# A helical minibinder on the sheet of a SiaC family protein

The starting design is a 77-residue minibinder that lays its first and third helices across the strands of a SiaC family regulatory phosphoprotein from Marinoscillum sp.

Target: MSKNQFIEFNYKEGLNLVIISGSAFHSDELESEIIKAVKSHFSKHSRLSITFNFELVDALSGRQLMNCIDQLNKIIIEPSQKLCINWMTPPNDPLMTLGKRLKNNARFPFHILER

Starting binder: NKSKLDDDDEGYYEEIAKAFREIYKIISKALKKVKGDPEKREKIKKELKKEFKEYYKGTLTEEELDFLLKIAFKMFD

Predicted structure:
Amino acid sequence: MSKNQFIEFNYKEGLNLVIISGSAFHSDELESEIIKAVKSHFSKHSRLSITFNFELVDALSGRQLMNCIDQLNKIIIEPSQKLCINWMTPPNDPLMTLGKRLKNNARFPFHILER
Amino acid sequence: NKSKLDDDDEGYYEEIAKAFREIYKIISKALKKVKGDPEKREKIKKELKKEFKEYYKGTLTEEELDFLLKIAFKMFD
Repeated sequence: MSKNQFIEFNYKEGLNLVIISGSAFHSDELESEIIKAVKSHFSKHSRLSITFNFELVDALSGRQLMNCIDQLNKIIIEPSQKLCINWMTPPNDPLMTLGKRLKNNARFPFHILER
Repeated sequence: NKSKLDDDDEGYYEEIAKAFREIYKIISKALKKVKGDPEKREKIKKELKKEFKEYYKGTLTEEELDFLLKIAFKMFD
């Protein structure tokens, strides 16, 4: 059973938007929830934007997010599939470092937004 | 990224994310000032919703704004 009670996964299909907020602690289902939503959405639509607004991400969850980017790279291969990610982070924070690592790995648009 | 960077809608969604960032920041500051006071928190939430609807009129659709507001307010409940 997932221990994602500190994460809010907000999806609005008609807006092509996912906003994921909160704190990721030992989030063993975060990757699978994102991948499931992306696959389902692109089965019917051509565009999706995911915005991450985390307060904290532990090391395990950070690795899960890196794995998630790797999976998204494999899933989003058609030119007609337009995925982008916006990563909100404070300046001078471990979230900034994590965001930069994720960005370097992503093969789709990935923007870091300071908050 | 090279094979997937040609996204004509990228700027639109980046602007949505920037709007959410500003909404989140303002709500965070306003609700921290009244932490522990449920009646004042609800009053401020109603006032902020009205102000955001006026400010983003013509920039965001009502559906977009309602979605962002719901998320931001929920995070500070």

Helix 1 runs from the target's Arg47 past Met88 to Glu55 and Arg115, while helix 3 covers the target's stretch from Glu8 to Ser21. All structures and effects on binding here are computed, so they are plausible guesses rather than measurements. Each mutant is built from, and compared with, the best design so far, the incumbent.

## The two contact helices

The first mutant has phenylalanine in place of Tyr13, lysine in place of Tyr55 and aspartate in place of Glu63. Tyr13 hydrogen-bonds to the target's Asn16 and lies against Leu17, Arg47 and Ser49. The binder's Tyr55, in helix 2, has no stable contact, and Glu63 rests on the target's Lys12 and Leu15. The predicted call: better, and all three mutations carry forward.

Phe13 gives up the hydrogen bond but adds the target's Leu48 and Cys84, perhaps because a ring without a hydroxyl settles more easily there. Lys55 stays off the interface and Asp63 only grazes the target's Leu15, though the credit cannot be divided.

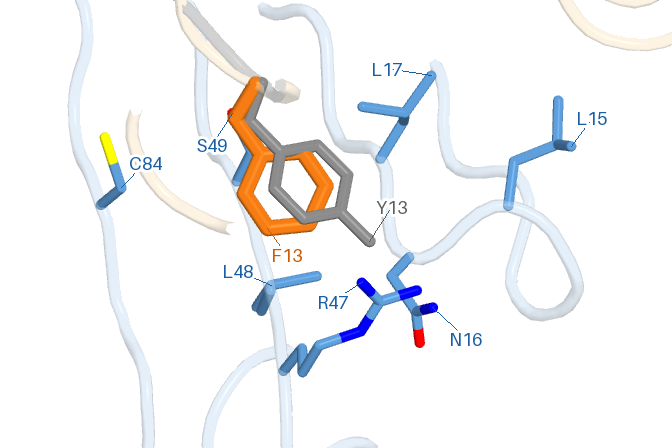
Phenylalanine (orange) in place of Tyr13 (gray), with the target's Asn16, Arg47, Leu48 and Cys84 among the residues in blue. Each close-up shows one of several predicted models, with close polar atoms joined by dashes; the text goes by what most predictions agree on, which may be fewer bonds.

Next comes aspartate in place of Glu10, a helix 1 residue that touches the target's Pro109 and hydrogen-bonds to His111. The change is predicted to be neutral for binding and is not kept. The shorter acid packs less against the histidine but retains the hydrogen bond, which may be enough.

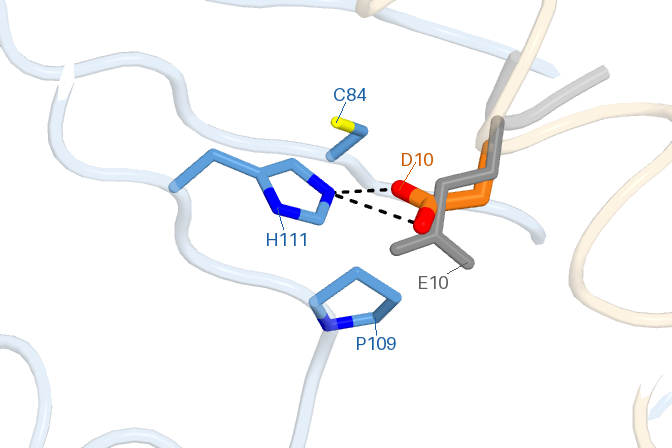
Aspartate in place of Glu10, near the target's Pro109 and His111.

Another mutant combines tyrosine in place of Phe13, methionine in place of Arg21 and glutamine in place of Phe67. Phe13 occupies the patch just described, and Arg21 meets the target's Met88, Arg115 and Glu114 backbone. Phe67, in helix 3, covers the target's Asn10, Tyr11, Lys12, Leu15, Leu17 and Ile19. This variant is predicted to lose a great deal of affinity.

It cannot be placed reliably on the target, so there are no new contacts to read. Trading a broad hydrophobic ring for a polar amide is a reasonable suspect, but any of the three could contribute.

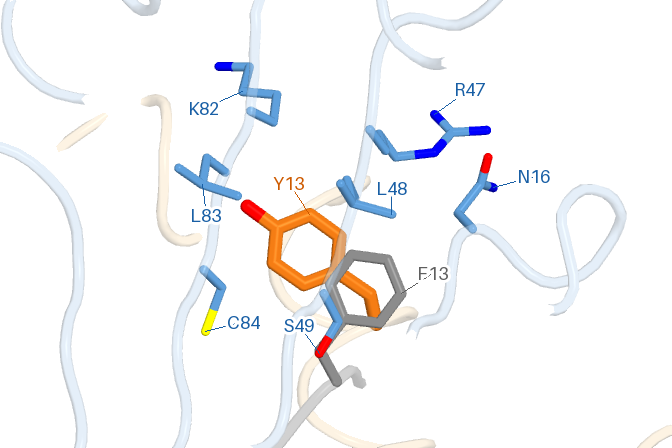
Tyrosine in place of Phe13, with the target's Asn16, Arg47 and Cys84.

Valine in place of Ile71 trims a helix 3 side chain that sits on the target's Asn10 and Ile19. Predicted affinity for the target: improved, making this the incumbent. Valine keeps both partners, while the binder's Arg21, Tyr24 and Lys25 pick up the target's Leu113, Met88 and Arg115, respectively, and its Phe20 leaves the target's Asn53. The smaller residue may let both helices seat a little differently.

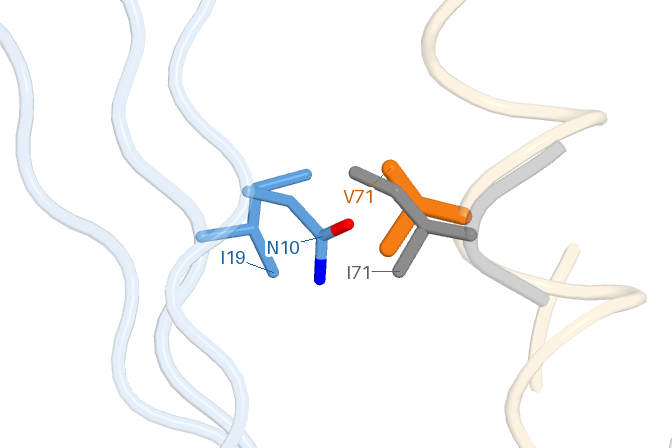
Valine in place of Ile71, beside the target's Asn10 and Ile19.

## The N-terminal loop and the aromatic contacts

Valine in place of Lys4 is paired with methionine in place of Phe13. The loop lysine only brushes the target's Pro79, Gln81 and Lys82, whereas the ring spans the patch from Leu17 to Cys84. For this variant, binding is expected to persist unchanged, and the incumbent stays. Met13 leaves the target's Asn16, Leu17 and Arg47, holds Leu48, Ser49 and Cys84, and adds Lys82, suggesting that a flexible nonpolar chain can serve here.

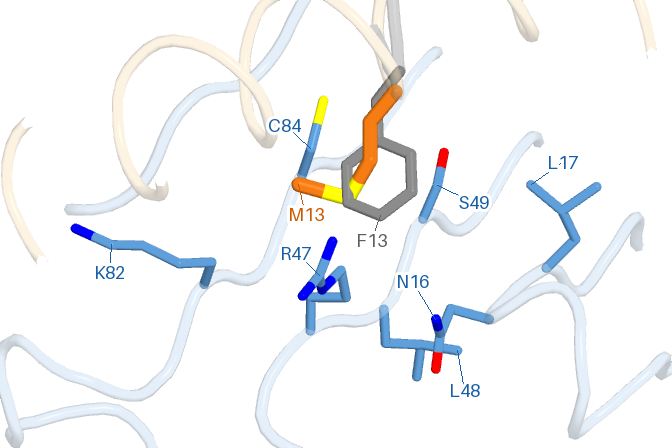
Methionine in place of Phe13, with the target's Leu48, Ser49, Lys82 and Cys84.

Leucine in place of Phe67 alters only the residue covering the target's Asn10 to Ile19 segment. The modelled call: worse. Leucine loses the target's Lys12 and Leu15, and the binder shifts, drawing its Phe13 away from the target's Asn16 and Leu17. Hydrophobicity alone seems insufficient, and the site probably needs the breadth of a ring.

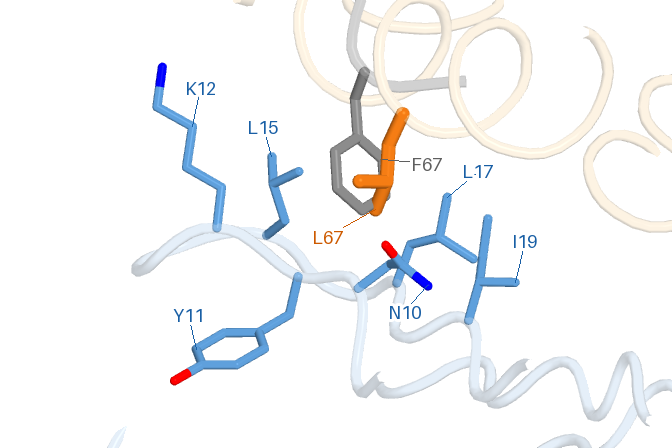
Leucine in place of Phe67, with the target's Asn10, Lys12, Leu15 and Leu17.

Valine in place of Leu5 shortens a loop residue that leans on the target's Lys82 and Pro109. The change is computed to be neutral for binding and is left behind. Valine makes no lasting contact, so that packing apparently contributes little.

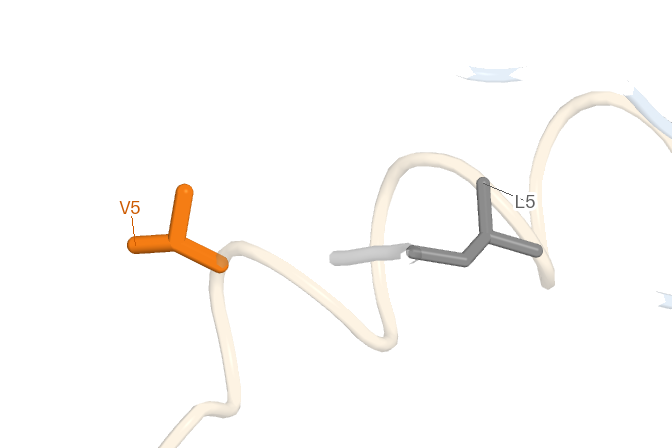
Valine in place of Leu5, with the old binder overlaid on the new pose and no target residue near enough to draw.

Tyrosine goes in place of both Asp9, which forms a salt bridge from helix 1 to the target's Arg47, and Phe67, on its patch around the target's Leu15 and Leu17. The variant keeps its predicted affinity without displacing the incumbent. Tyr9 lies along the target's Arg47, Lys82 and Cys84, perhaps replacing charge pairing with packing. Tyr67 preserves most of the ring's contacts and hydrogen-bonds to the target's backbone at Asn10 and Ile19.

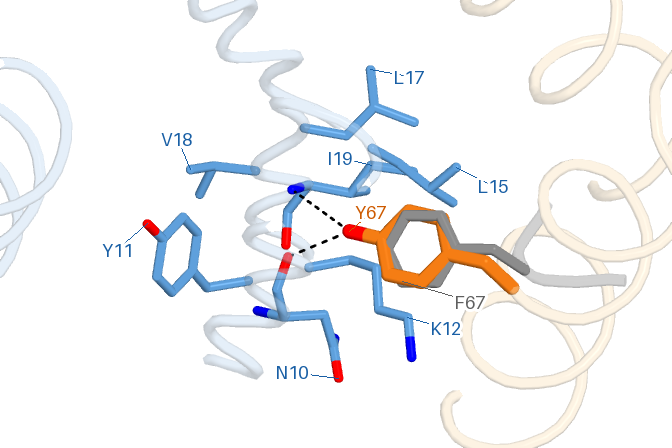
Tyrosine in place of Phe67, with the target's Asn10, Leu15, Leu17 and Ile19.

Tyrosine in place of Phe67 appears again, now with tyrosine in place of Leu5 and tryptophan in place of Glu64. The leucine touches the target's Lys82 and Pro109, and the helix 3 glutamate touches its Leu15. Predicted affinity for the target: greatly worsened.

Tyr5 bonds to the target's Leu83 backbone, Trp64 covers the target's Leu15 and Leu17, and Tyr67 bonds to the target's Asn10 and Tyr11 backbone while leaving Ile19. These contacts do not readily explain the drop. Since Tyr67 is tolerated in the previous mutant, suspicion falls on the other bulky additions or on the combination.

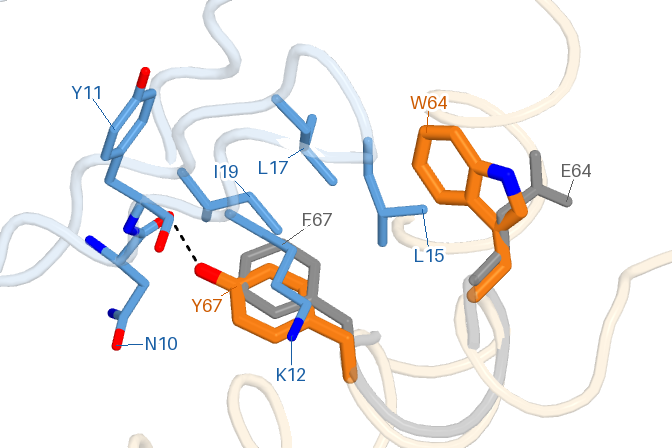
Tyrosine in place of Phe67 and tryptophan in place of Glu64, with the target's Asn10, Tyr11, Leu15 and Leu17.

## Along helix 1 and its flanks

Glutamate in place of Ala30 adds charge at a helix 1 position with no regular partner on the target. For this variant, modelled binding persists about unchanged, and the mutation is not retained. The glutamate finds no partner either, presumably the reason it matters so little.

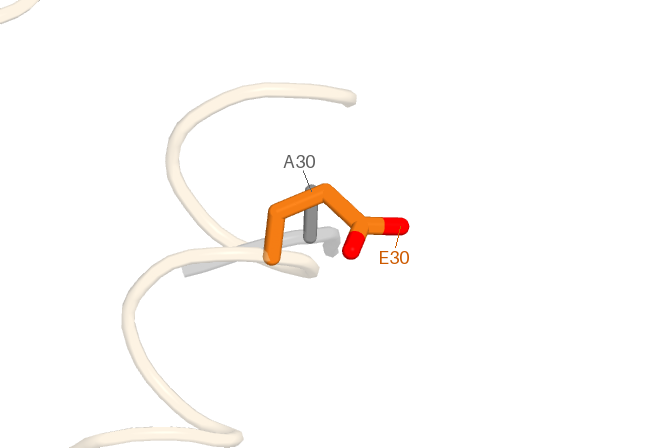
Glutamate in place of Ala30, with no target residue close enough to show.

Arginine in place of Tyr24 replaces a ring that lies on the target's Asn53, Met88 and Arg115 and hydrogen-bonds to Glu55. The predicted call: no real difference, so tyrosine stays. Arg24 forms a salt bridge with the target's Glu55 but also approaches its positive Arg115. Repulsion and lost packing may cancel the attraction.

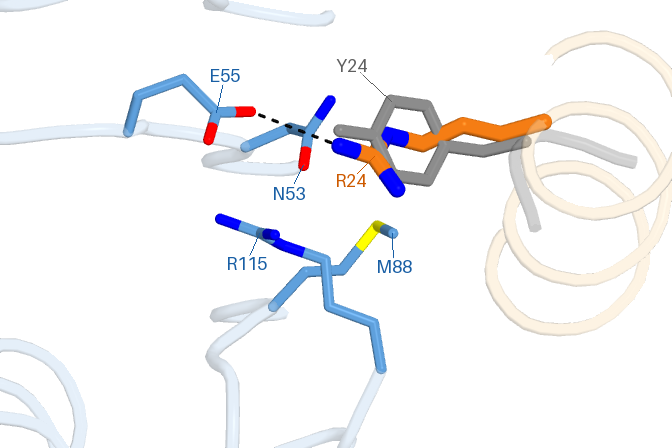
Arginine in place of Tyr24, with the target's Asn53, Glu55, Met88 and Arg115.

The next mutant has asparagine in place of Asp6, methionine in place of Phe13 and phenylalanine in place of Met75. The loop aspartate pairs with the target's Lys82, the ring fills its usual patch, and the helix 3 methionine touches the target's Ser21. Together the changes are predicted to hurt binding.

Asn6 loses the salt bridge, Met13 sits as it did earlier, and Phe75 still reaches only the target's Ser21. Methionine has already been tolerated at 13, which points toward the lost charge or the added bulk without separating them.

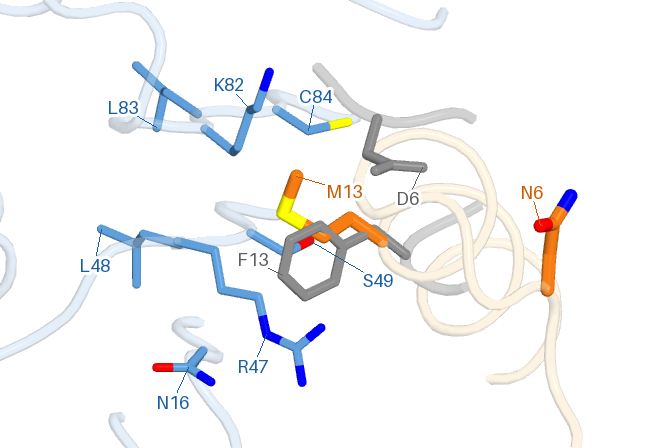
Methionine in place of Phe13 and asparagine in place of Asp6, with the target's Arg47, Lys82 and Cys84.

Aspartate in place of Ser3 comes with arginine in place of Ile16. The loop serine skims the target's Lys82, and the helix 1 isoleucine rests on its Leu17. This variant gains predicted affinity and becomes the incumbent.

Asp3 has no settled contact, while Arg16 hydrogen-bonds to the backbone of the target's Asn16. The binder's Tyr12 now engages the target's Asn16 and Arg47, although the binder's Asp6 loses its salt bridge. The new polar contacts plausibly secure this target loop, but neither mutation is tested alone.

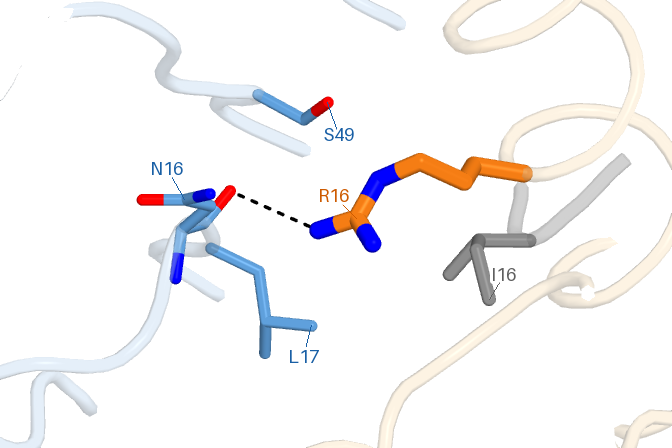
Arginine in place of Ile16, with the target's Asn16, Leu17 and Ser49.

Then come serine in place of Asp9, glycine in place of Arg16 and valine in place of Ile44. Asp9 by now pairs with both Arg47 and Lys82 of the target, Arg16 makes its backbone bond, and Ile44 lies off the interface in helix 2. Computed affinity for the target: much worsened.

Ser9 touches the target's Arg47 but forms no salt bridges, Gly16 loses contact, and the binder's Tyr12 loses its hydrogen bond. The loss of these polar links is a likely cause, and glycine may also loosen the helix.

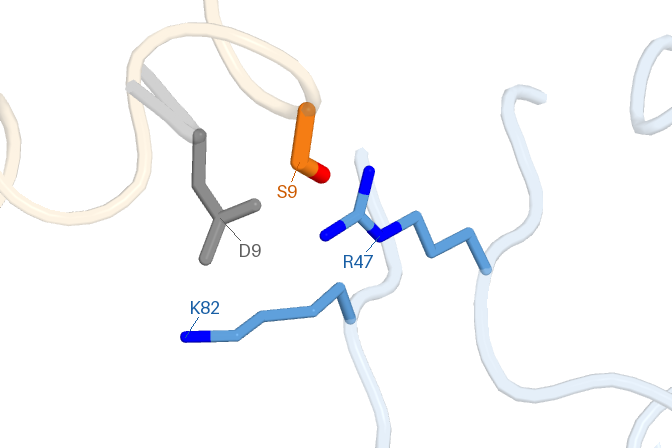
Serine in place of Asp9, with the target's Arg47 and Lys82.

## Around the target's Asn16 loop and the periphery

This mutant carries serine in place of Asn1, phenylalanine in place of Tyr12 and arginine in place of Lys25. Of these, only Tyr12 holds the target in the incumbent, at Asn16 and Arg47. For this variant, binding is expected to remain much the same, and nothing carries forward. Phe12 keeps both neighbours without the hydrogen bond, Arg16 loses its backbone bond, and Arg25 reaches the target's Arg115. Those bonds thus look dispensable, at least when packing remains.

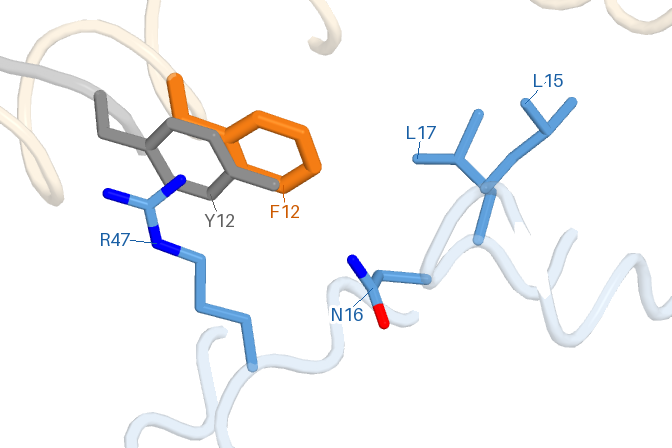
Phenylalanine in place of Tyr12, with the target's Asn16, Leu17 and Arg47.

Leucine in place of Thr59 changes a binder loop residue with no persistent target contact. The computed call: no appreciable difference, and the incumbent stands. Leucine also stays clear of the target. The binder's Arg16 again loses its backbone bond, another hint that this bond is marginal.

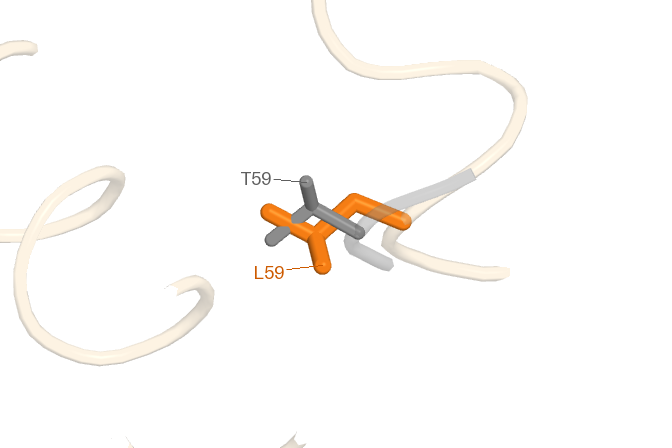
Leucine in place of Thr59, with no target residue within drawing distance.

Phenylalanine in place of Tyr12 is combined with leucine in place of Phe67 and isoleucine in place of Leu68. On the target, the tyrosine meets Asn16 and Arg47, the helix 3 ring covers Asn10, Tyr11, Lys12, Leu15 and Leu17, and the adjacent leucine touches Ile19. The changes are predicted to hurt binding badly.

Phe12 packs as before, Leu67 exchanges the target's Lys12 for Ile19, and Ile68 moves to the target's Leu17. The binder's Glu64 also loses a bond to the target's Asn16 backbone. Leucine at 67 is unfavorable alone, and the branched isoleucine beside it may add to the cost.

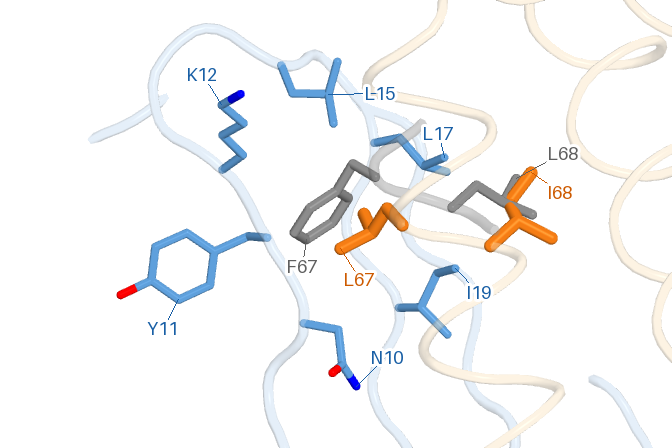
Leucine in place of Phe67 and isoleucine in place of Leu68, with the target's Lys12, Leu15, Leu17 and Ile19.

## The interface as a whole

The best design is the one that introduces Asp3 and Arg16 on top of Phe13, Lys55, Asp63 and Val71. It is predicted to bind far better than the start, with a confidently modelled interface.

Final binder: NKDKLDDDDEGYFEERAKAFREIYKIISKALKKVKGDPEKREKIKKELKKEFKEKYKGTLTEDELDFLLKVAFKMFD

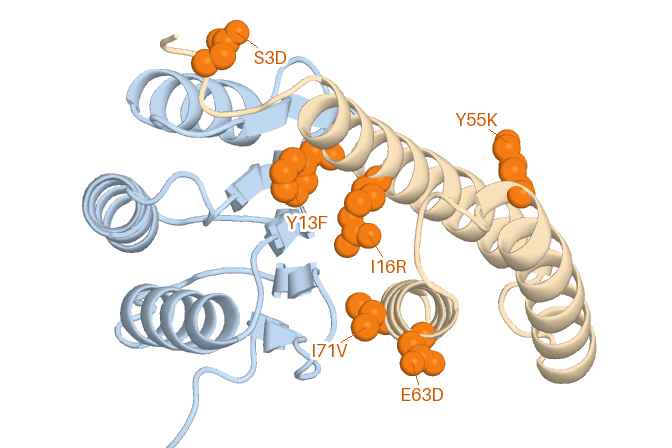
The final complex, with the target pale blue, the binder pale orange and side chains that differ from the start as orange spheres.

The predictions favor a binder that covers this sheet with nonpolar side chains from two helices. The clearest preferences are on helix 3: an aromatic ring at 67 over the target's Asn10 to Leu17 segment, and valine rather than isoleucine at 71 against the target's Asn10 and Ile19. On helix 1, position 13 suits phenylalanine or methionine near the target's Cys84, and 24 accepts tyrosine or arginine. Phe20 covers the target's Ile19, Thr51 and Met88, and Lys74 pairs with the target's Glu8, although neither is varied.

At the rim, the evidence comes from combined mutations. It favors an acid or tyrosine at 9 facing the target's Arg47 and Lys82, with a ring at 12 and arginine at 16 beside the target's Asn16. Single mutations at 5, 10, 30 and 59 offer no predicted gain. The predictions argue against leucine, and probably glutamine, at 67 and, more tentatively, against bulky aromatics at 5, 64 or 75 and against paring 9 and 16 down to serine and glycine.